The target is the UmuDC operon protein-like protein from Alphaproteobacteria.

Target sequence: MTPALALSLKPDIPIPIGDIPADLRLRIVGAAGAGFPSPSQDWKEDCIDLVELLRLDRAASFVFRISGSSMLDAGLFDNDVVVVDRDGKPANGRIVIAIVDGGFVVRQLVVRQGVPYLEARNAGMVYEPTIADAGMGVEIWGVVRACVRNLQG

Starting minibinder sequence: DLAARMRRRIEQGESSEESLVYFFDTLKRRLREARGSGAPREEIDQLRSYRDQTAEVLRDNFGAEMDLQ

A model of the two together, with the target as the first chain:
């Protein structure tokens, strides 16, 4: 059961990705939507490698199940599973996983007047920003690279 | 006060027993590395304080007994 497996992930902690196939090729259906991919085309040009797209084959990649709605306006919803790049360089505008006083949080890194802030993206709720380099209790842990959402619940 | 901030995050759903255990284990590792590398005393004292406060919160809020070694 795919939904049951997704819900078995502990939320809000990074989980290492286990052994992954070298690739996982899937046929790309064109933007026309009504067309079927032609088998006579070089199908490698018509394929997408999910392992590469989702960065699943990288030792620095982790999965993280989101709980709550702190990044709702950035399109990250409760129970989404994100892929986090531990080697990713934090930069202005990146969505990151950070450790703030013993908790893993998802925030957007925003540099304002030279000060790096960890900001939530939810207009309906107040989340106090955290200064990303404020001290030992605050650490950017990794950069969010991809989001996977199981729409069947 | 770190412990107070941790408790507030628990109430807000931004920390759990599991996340605090992860953070505690991270602090233990960093403390061992800092001692082994001869890091400044201030850094060592802060790491120890954070580890101890995290253990306190885990015990008080979740009944977890952490190994401080």
């Amino acid at each position: 059961m795919t939904p049951a497996l997704a819900l078995s992930l502990k939320p809000d902690i990074p989980i290492p990705i286990g052994d992954i196939p070298a690739d996982l090729r899937l046929r790309i259906v064109g933007a026309a939507g009504a067309g079927f991919p032609s088998p006579s085309q070089d199908w490698k040009e018509d394929c997408i490698d999910l392992v590469e797209l989702l960065r699943l084959d990288r030792a620095a990649s982790f999965v993280f199940r989101i709980s709550g709605s702190s990044m709702l306006d950035a399109g990250l919803f409760d129970n989404d599973v994100v892929v986090v790049d531990r080697d990713g360089k934090p930069a202005n505008g990146r969505i990151v996983i950070a450790i703030v006083d013993g908790g893993f949080v998802v925030r957007q890194l925003v540099v304002r007047q030279g000060v790096p802030y960890l900001e939530a993206r939810n207009a309906g709720m107040v989340y106090e920003p955290t200064i990303a380099d404020a001290g030992m209790g605050v650490e950017i842990w990794g950069v969010v690279r991809a989001c996977v959402r199981n729409l069947q619940g | 006060d770190l412990a107070a901030r941790m408790r507030r995050r628990i109430e807000q759903g931004e920390s759990s027993e599991e996340s605090l255990v992860y953070f505690f284990d991270t602090l233990k590792r960093r403390l061992r590395e800092a001692r082994g590398s001869g890091a400044p005393r201030e850094e060592i004292d802060q790491l120890r304080s954070y580890r101890d406060q995290t253990a306190e919160v885990l015990r008080d809020n979740f009944g977890a007994e952490m190994d401080l070694q």

All structures and binding effects described here come from computation, not from measurement.

## Variant 1: S15A and L47I

Binder S15, in a loop, grazes target D101, G102 and G103, while L47, in the binder's helix 3, rests on target M136. There is reason to expect that S15A with L47I makes binding stronger, and both are carried forward.

A15 still grazes the two glycines and I47 still meets target M136, although binder Q46 loses its contact there. These small shifts do not explain the gain.

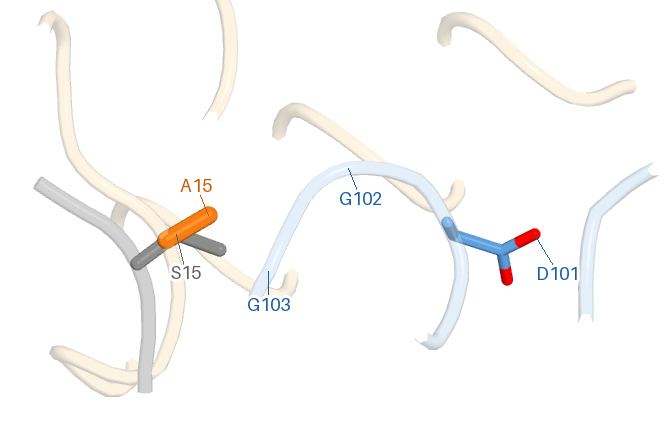
S15A is shown with the old side chain in gray, the new one in orange, and target D101, G102 and G103 in blue. The close-ups each come from a single predicted structure, whose polar contacts are dashed; the text follows the consensus of the predictions, so the two can differ.

## Variant 2: E14V and A15Q

In the binder's loop, E14 lightly touches target G103, F104, R107 and Y127, and A15 skims target G102 and G103. With the running best as the baseline, E14V with A15Q sharply lowers predicted affinity.

Q15 gains a hydrogen bond to the target G102 backbone, but V14 has no stable contact and binder R9 stops packing against target V100. The loop may be poorly suited to a branched residue at 14 or a longer one at 15.

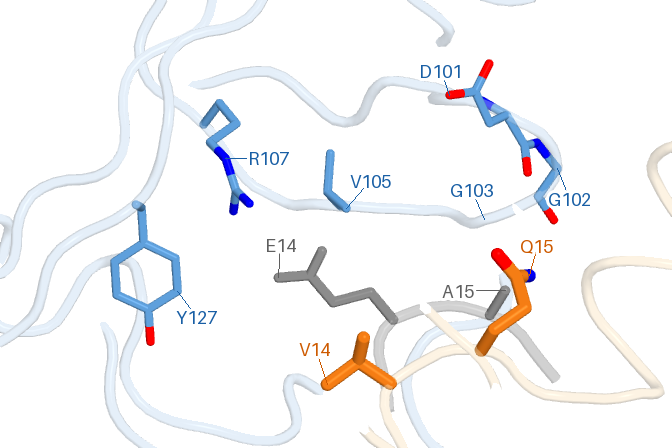
E14V and A15Q are shown near target D101, G102, G103, V105, R107 and Y127.

## Variant 3: R5K and M6N

R5 and M6, in the binder's helix 1, both lie against target D101, with R5 forming a salt bridge. The computed annotation for R5K with M6N is strongly affinity-reducing.

No reliable bound arrangement emerges. Lysine keeps the positive charge, so the loss may reflect the missing guanidinium group, the exchange of methionine for a short polar side chain, or both.

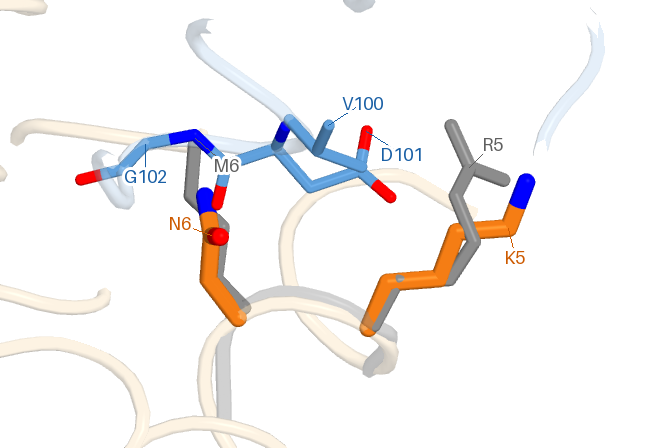
R5K and M6N are overlaid on the earlier design's pose beside target V100, D101 and G102.

## Variant 4: E18I and E43R

Binder E18, in helix 2, contacts target I13 and forms a salt bridge with target K10, while binder E43, in helix 3, has no lasting partner. Variant E18I/E43R, modelled against the target, shows a gain in affinity and becomes the running best.

I18 gives up the salt bridge and settles on target I13 and P14, and R43 pairs with target D133. Binder Y22, F23 and T26 add contacts with target P14, G137 and E139, respectively. Either the nonpolar match or the new charge pair could account for the gain.

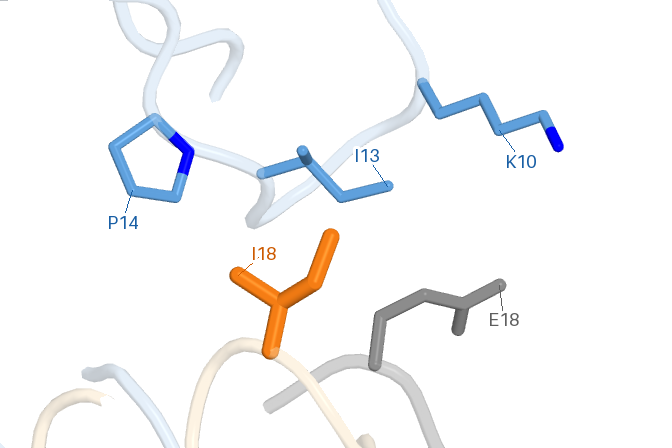
E18I is shown with target K10, I13 and P14.

## Variant 5: M6L and Y22R

Binder M6 touches target D101, and binder Y22, in helix 2, lies against target P14, F104 and W141. There is reason to expect that M6L with Y22R makes binding much weaker.

The binder cannot be placed with confidence. A charged arginine plausibly fits this ring-lined patch less well than tyrosine, though M6L may also contribute.

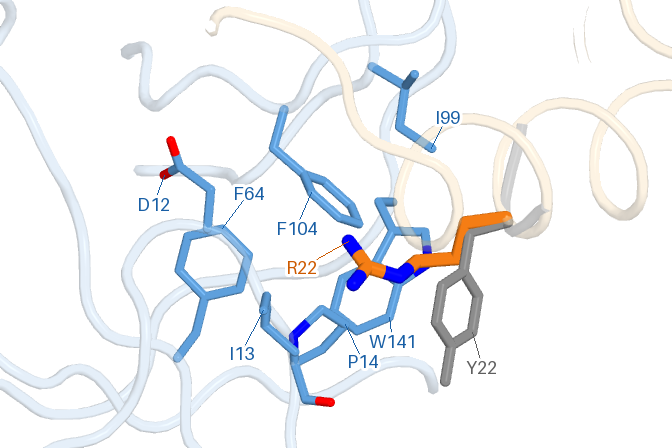
Y22R is overlaid on the earlier design's pose among target residues including P14, F104 and W141.

## Variant 6: R5N and R30K

Binder R5 forms a salt bridge with target D101. Binder R30, in helix 2, forms another with target E139 and touches target A134. Relative to the running best, R5N with R30K greatly lowers predicted affinity.

N5 still touches D101 but has no charge to pair with it. K30 keeps its salt bridge and hydrogen-bonds to the target V138 backbone, yet binder R43, Q46 and I47 lose their contacts with target D133 to G135. Lost charge pairing is a likely cause.

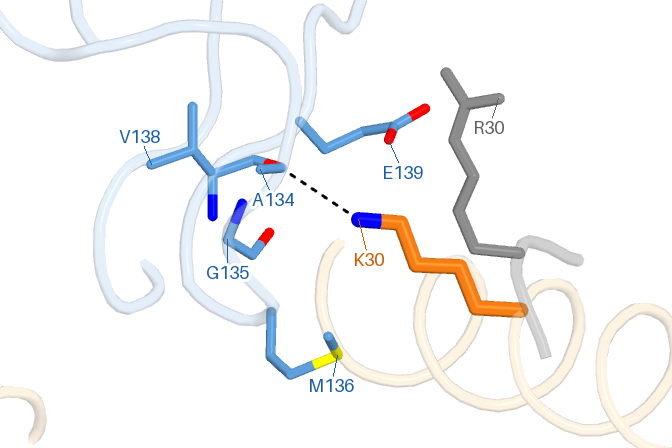
R30K is shown with target A134, G135, M136, V138 and E139.

## Variant 7: Y22D and I47L

Binder Y22 covers target P14, F104 and W141, and binder I47 meets target A134. Y22D with I47L is predicted to be strongly affinity-reducing.

D22 hydrogen-bonds to W141 but loses the ring's packing, and L47 makes no persistent contact. A hydrogen bond from a small charged group probably cannot replace a broad aromatic surface, although the two substitutions are not separated.

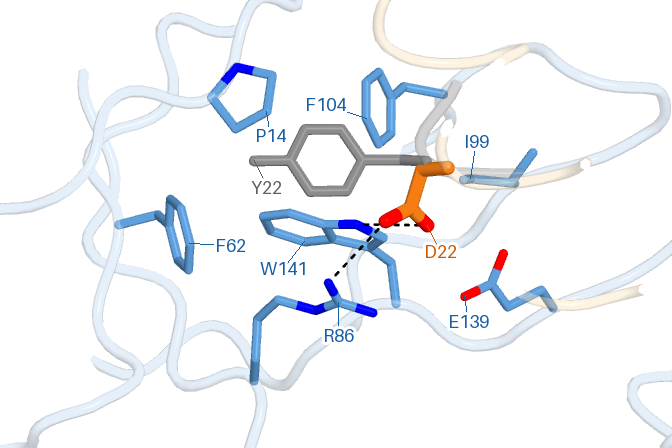
Y22D is shown with target residues including P14, F104 and W141.

## Variant 8: E14G and T26S

Binder E14 only brushes target G103 and F104, while T26, in the binder's helix 2, leans on target E139. Variant E14G/T26S shows a computed gain in affinity, and both substitutions join the running best.

The new residues keep the same contacts, while binder R9 now reaches target G103 and binder F23 reaches target E139. Smaller side chains may let their neighbours settle closer, and glycine may also relax the loop.

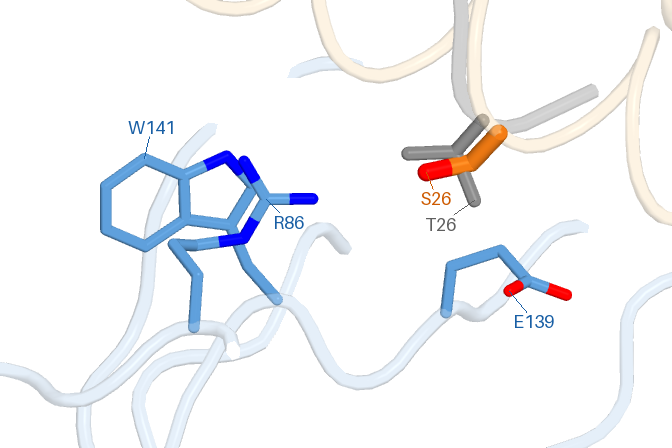
T26S is shown with target R86, E139 and W141.

## Variant 9: R9L and S26R

Binder R9, in helix 1, hydrogen-bonds to the target V100 backbone and lies along target D101 and G103. Binder S26 touches target E139. There is reason to expect that R9L with S26R makes binding far weaker.

L9 retains only the D101 contact, since its side chain cannot donate a hydrogen bond. R26 gains a salt bridge to E139, but binder R43 loses its bridge to target D133. The new charge pair apparently fails to repay these losses.

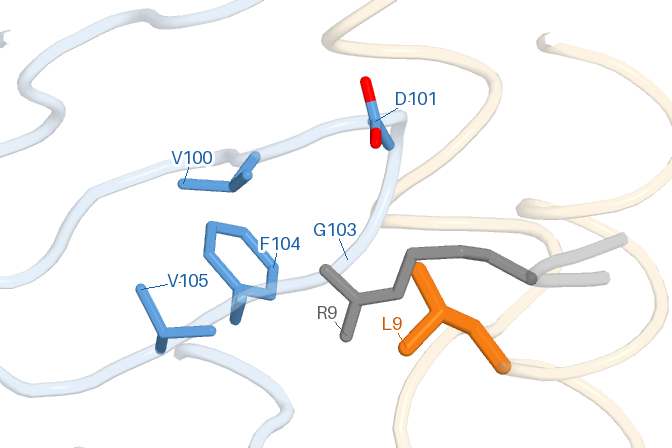
R9L is shown with target V100, D101, G103, F104 and V105.

## Variant 10: Y50D and Q69V

Y50, in the binder's helix 3, spreads over target G135, M136 and G137, whereas the binder's terminal Q69 has no regular contact. Against the running best, Y50D with Q69V lowers modelled affinity.

D50 merely grazes target A134 and G135, binder I47 loses its contact with A134, and V69 remains free of the target. Removing the ring is the likelier cause, as a flat side chain suits the exposed backbone of a glycine-rich loop.

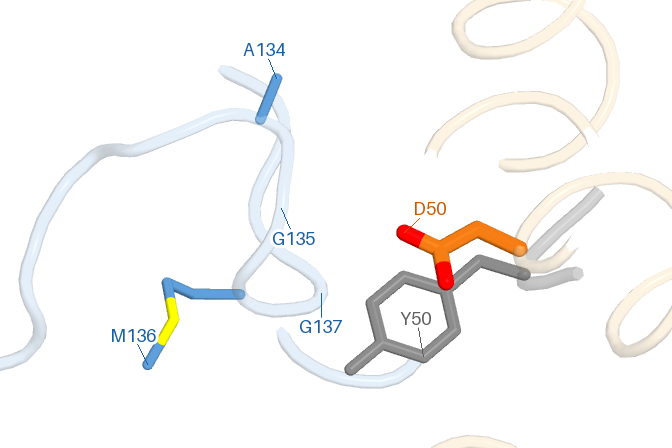
Y50D is shown with target A134, G135, M136 and G137.

## Variant 11: Y22L and R43Q

Binder Y22 sits against target P14 and W141, and binder R43 pairs with target D133. The computed annotation for Y22L with R43Q is strongly affinity-reducing.

L22 touches target F104 and W141 but not P14, and Q43 finds no stable partner. Nonpolar character alone may be insufficient at position 22, or the missing salt bridge may dominate.

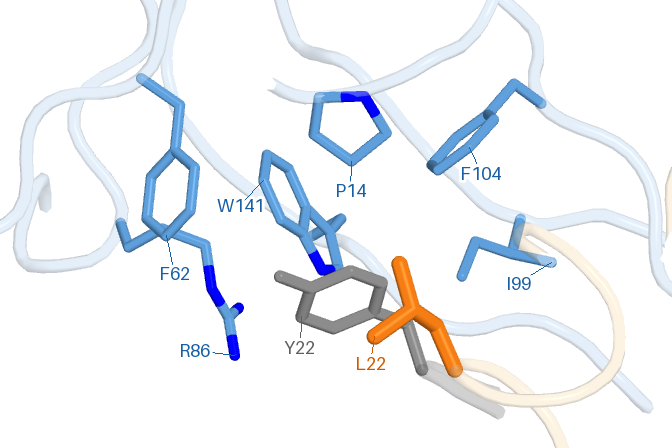
Y22L is shown with target residues including P14, F104 and W141.

## Variant 12: R9V and G14L

Binder R9 bonds to the target V100 backbone and contacts target D101 and G103, while binder G14 skims target G103 and F104. Variant R9V/G14L, modelled against the target, shows a large loss in affinity.

The complex is too uncertain for contacts to be read. Valine cannot supply arginine's hydrogen bond and leucine may crowd the loop, so either could be responsible.

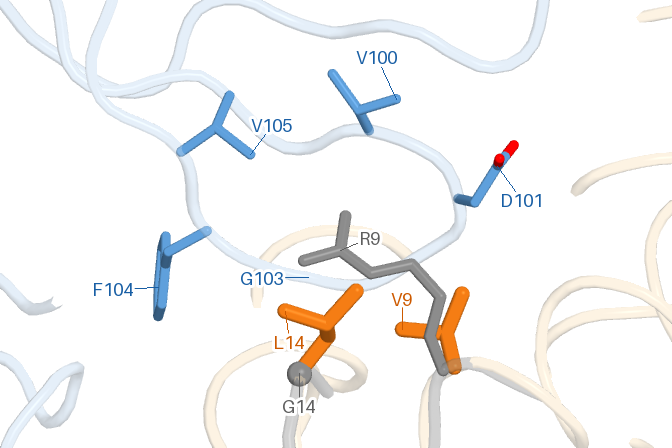
R9V and G14L are overlaid on the earlier design's pose near target V100, D101, G103, F104 and V105.

## Variant 13: F23V and S26N

F23, in the binder's helix 2, spans target I99, G102, G137 and E139, and binder S26 also touches E139. There is reason to expect that F23V with S26N makes binding much weaker.

N26 keeps its contact, but V23 reaches only I99. Valine is probably too short to connect the two target segments that phenylalanine joins, though a cost from S26N cannot be excluded.

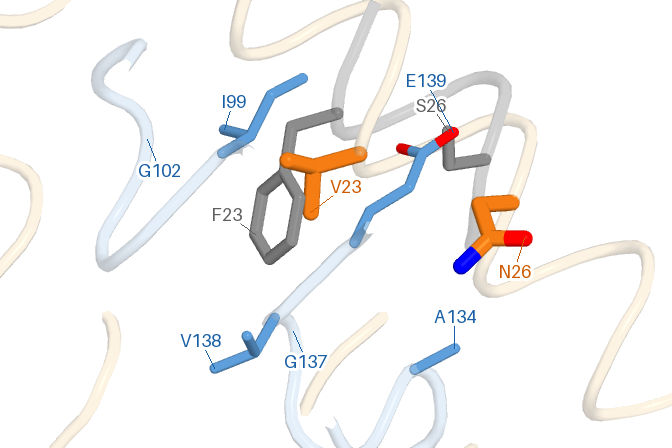
F23V and S26N are shown with target residues including I99, G102, G137 and E139.

## Variant 14: S19D and I47M

Binder S19, in helix 2, hydrogen-bonds to the target G102 backbone and touches target F104. Binder I47 rests on target A134. With the running best as the baseline, S19D with I47M steeply lowers predicted affinity.

No dependable binding geometry is found. Burying a carboxylate against backbone and an aromatic ring would likely be costly, and the longer methionine may add to the problem.

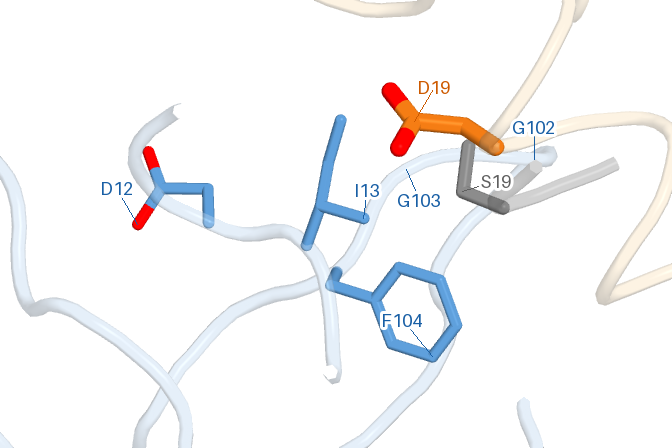
S19D is shown with target D12, I13, G102, G103 and F104.

## Variant 15: M6L and I47L

Binder M6 lies across target D101 and G102, and binder I47 contacts target A134. M6L with I47L is predicted to be strongly affinity-reducing.

L6 keeps only D101, and binder L2, R5 and R9 each lose some packing on that target loop. L47 moves to target M136, where binder R30 also gains contacts. Both substitutions preserve nonpolar character, which suggests that side-chain shape matters at one or both positions.

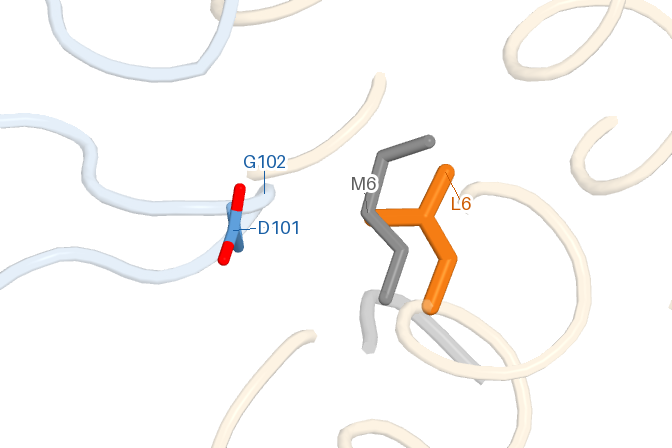
M6L is shown with target D101 and G102.

## Variant 16: S19A and S26E

Binder S19 bonds to the target G102 backbone and meets target F104, while binder S26 sits against target E139. Variant S19A/S26E shows essentially no change in computed affinity, so the running best is retained.

A19 nestles against target G103 and F104, and the backbone of binder S16 now bonds to G102, perhaps replacing the lost hydroxyl bond. E26 forms a salt bridge with target R86 but lies near the like-charged E139, so attraction and repulsion may cancel.

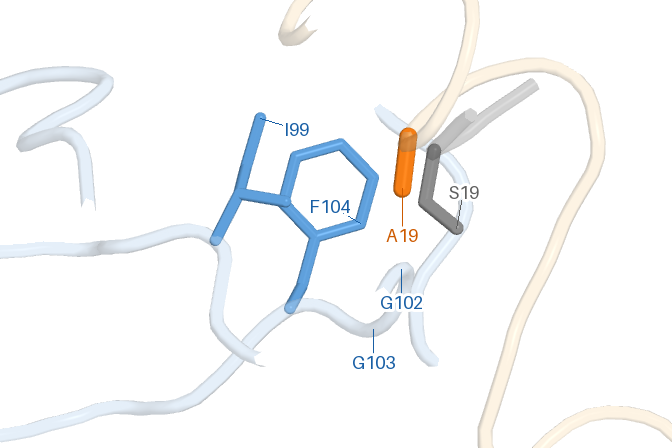
S19A is shown with target I99, G102, G103 and F104.

## Variant 17: L2A and G14P

L2, in the binder's helix 1, rests on target D101, and binder G14 lightly touches target G103 and F104. There is reason to expect that L2A with G14P makes binding weaker.

P14 presses against G103 and forms a backbone hydrogen bond with F104. However, A2 loses hold of the target, and binder M6, R30 and Q46 each shed a packing contact. The shorter side chain or the stiffer loop may disturb the wider fit.

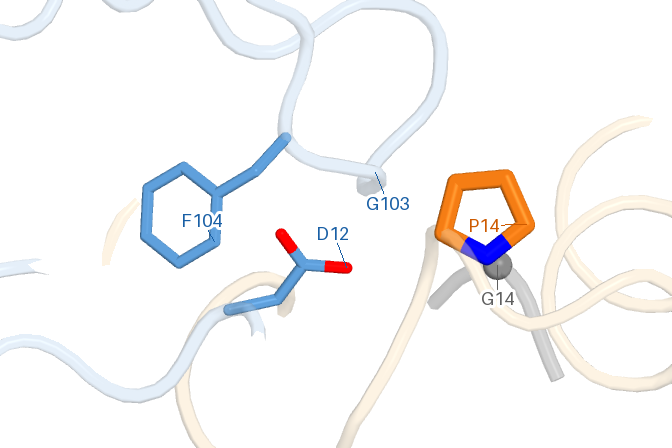
G14P is shown with target D12, G103 and F104.

## The resulting design

The overall best is variant 8, which carries S15A, L47I, E18I, E43R, E14G and T26S. Its interface is confidently modelled, and its predicted binding is far better than that of the starting design.

Final sequence: DLAARMRRRIEQGGASEISLVYFFDSLKRRLREARGSGAPRERIDQIRSYRDQTAEVLRDNFGAEMDLQ

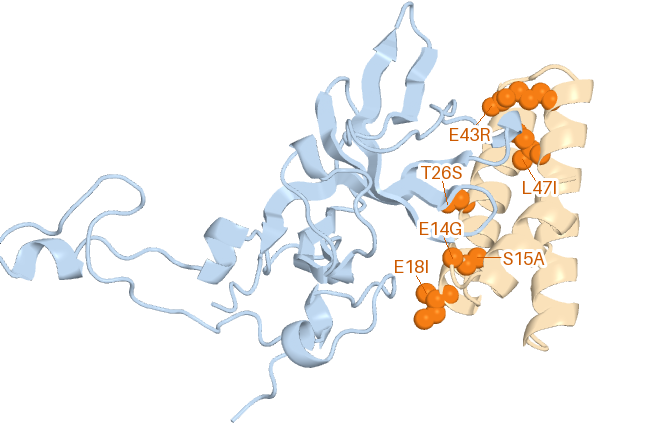
The final complex is shown with the target in pale blue, the binder in pale orange, and side chains that differ from the start as orange spheres.

Because substitutions come in pairs, preferences at single positions remain inferences. In the binder's helix 1, the predictions favor L2, R5, M6 and R9 around target D101, with R5 supplying the opposite charge and R9 bonding to the target V100 backbone. In helix 2, they favor nonpolar I18 on target I13 and P14, aromatic Y22 on target P14 and W141, and aromatic F23 reaching from target I99 to E139, with R29 and R30 pairing with that glutamate. In helix 3, they favor positive R43 opposite target D133, branched I47 on target A134, and the Y50 ring across target G135 to G137.

Between these anchors, the predictions favor small residues at binder positions 14, 15, 19 and 26, although glutamate at 26 is tolerated alongside alanine at 19. They disfavor replacing the interface aromatics with smaller or charged residues, removing the arginines at 5, 9 or 43, placing an acid at 19, and exchanging M6 and I47 for leucine. They also weigh against adding a hydrogen bond or salt bridge at the expense of contacts elsewhere.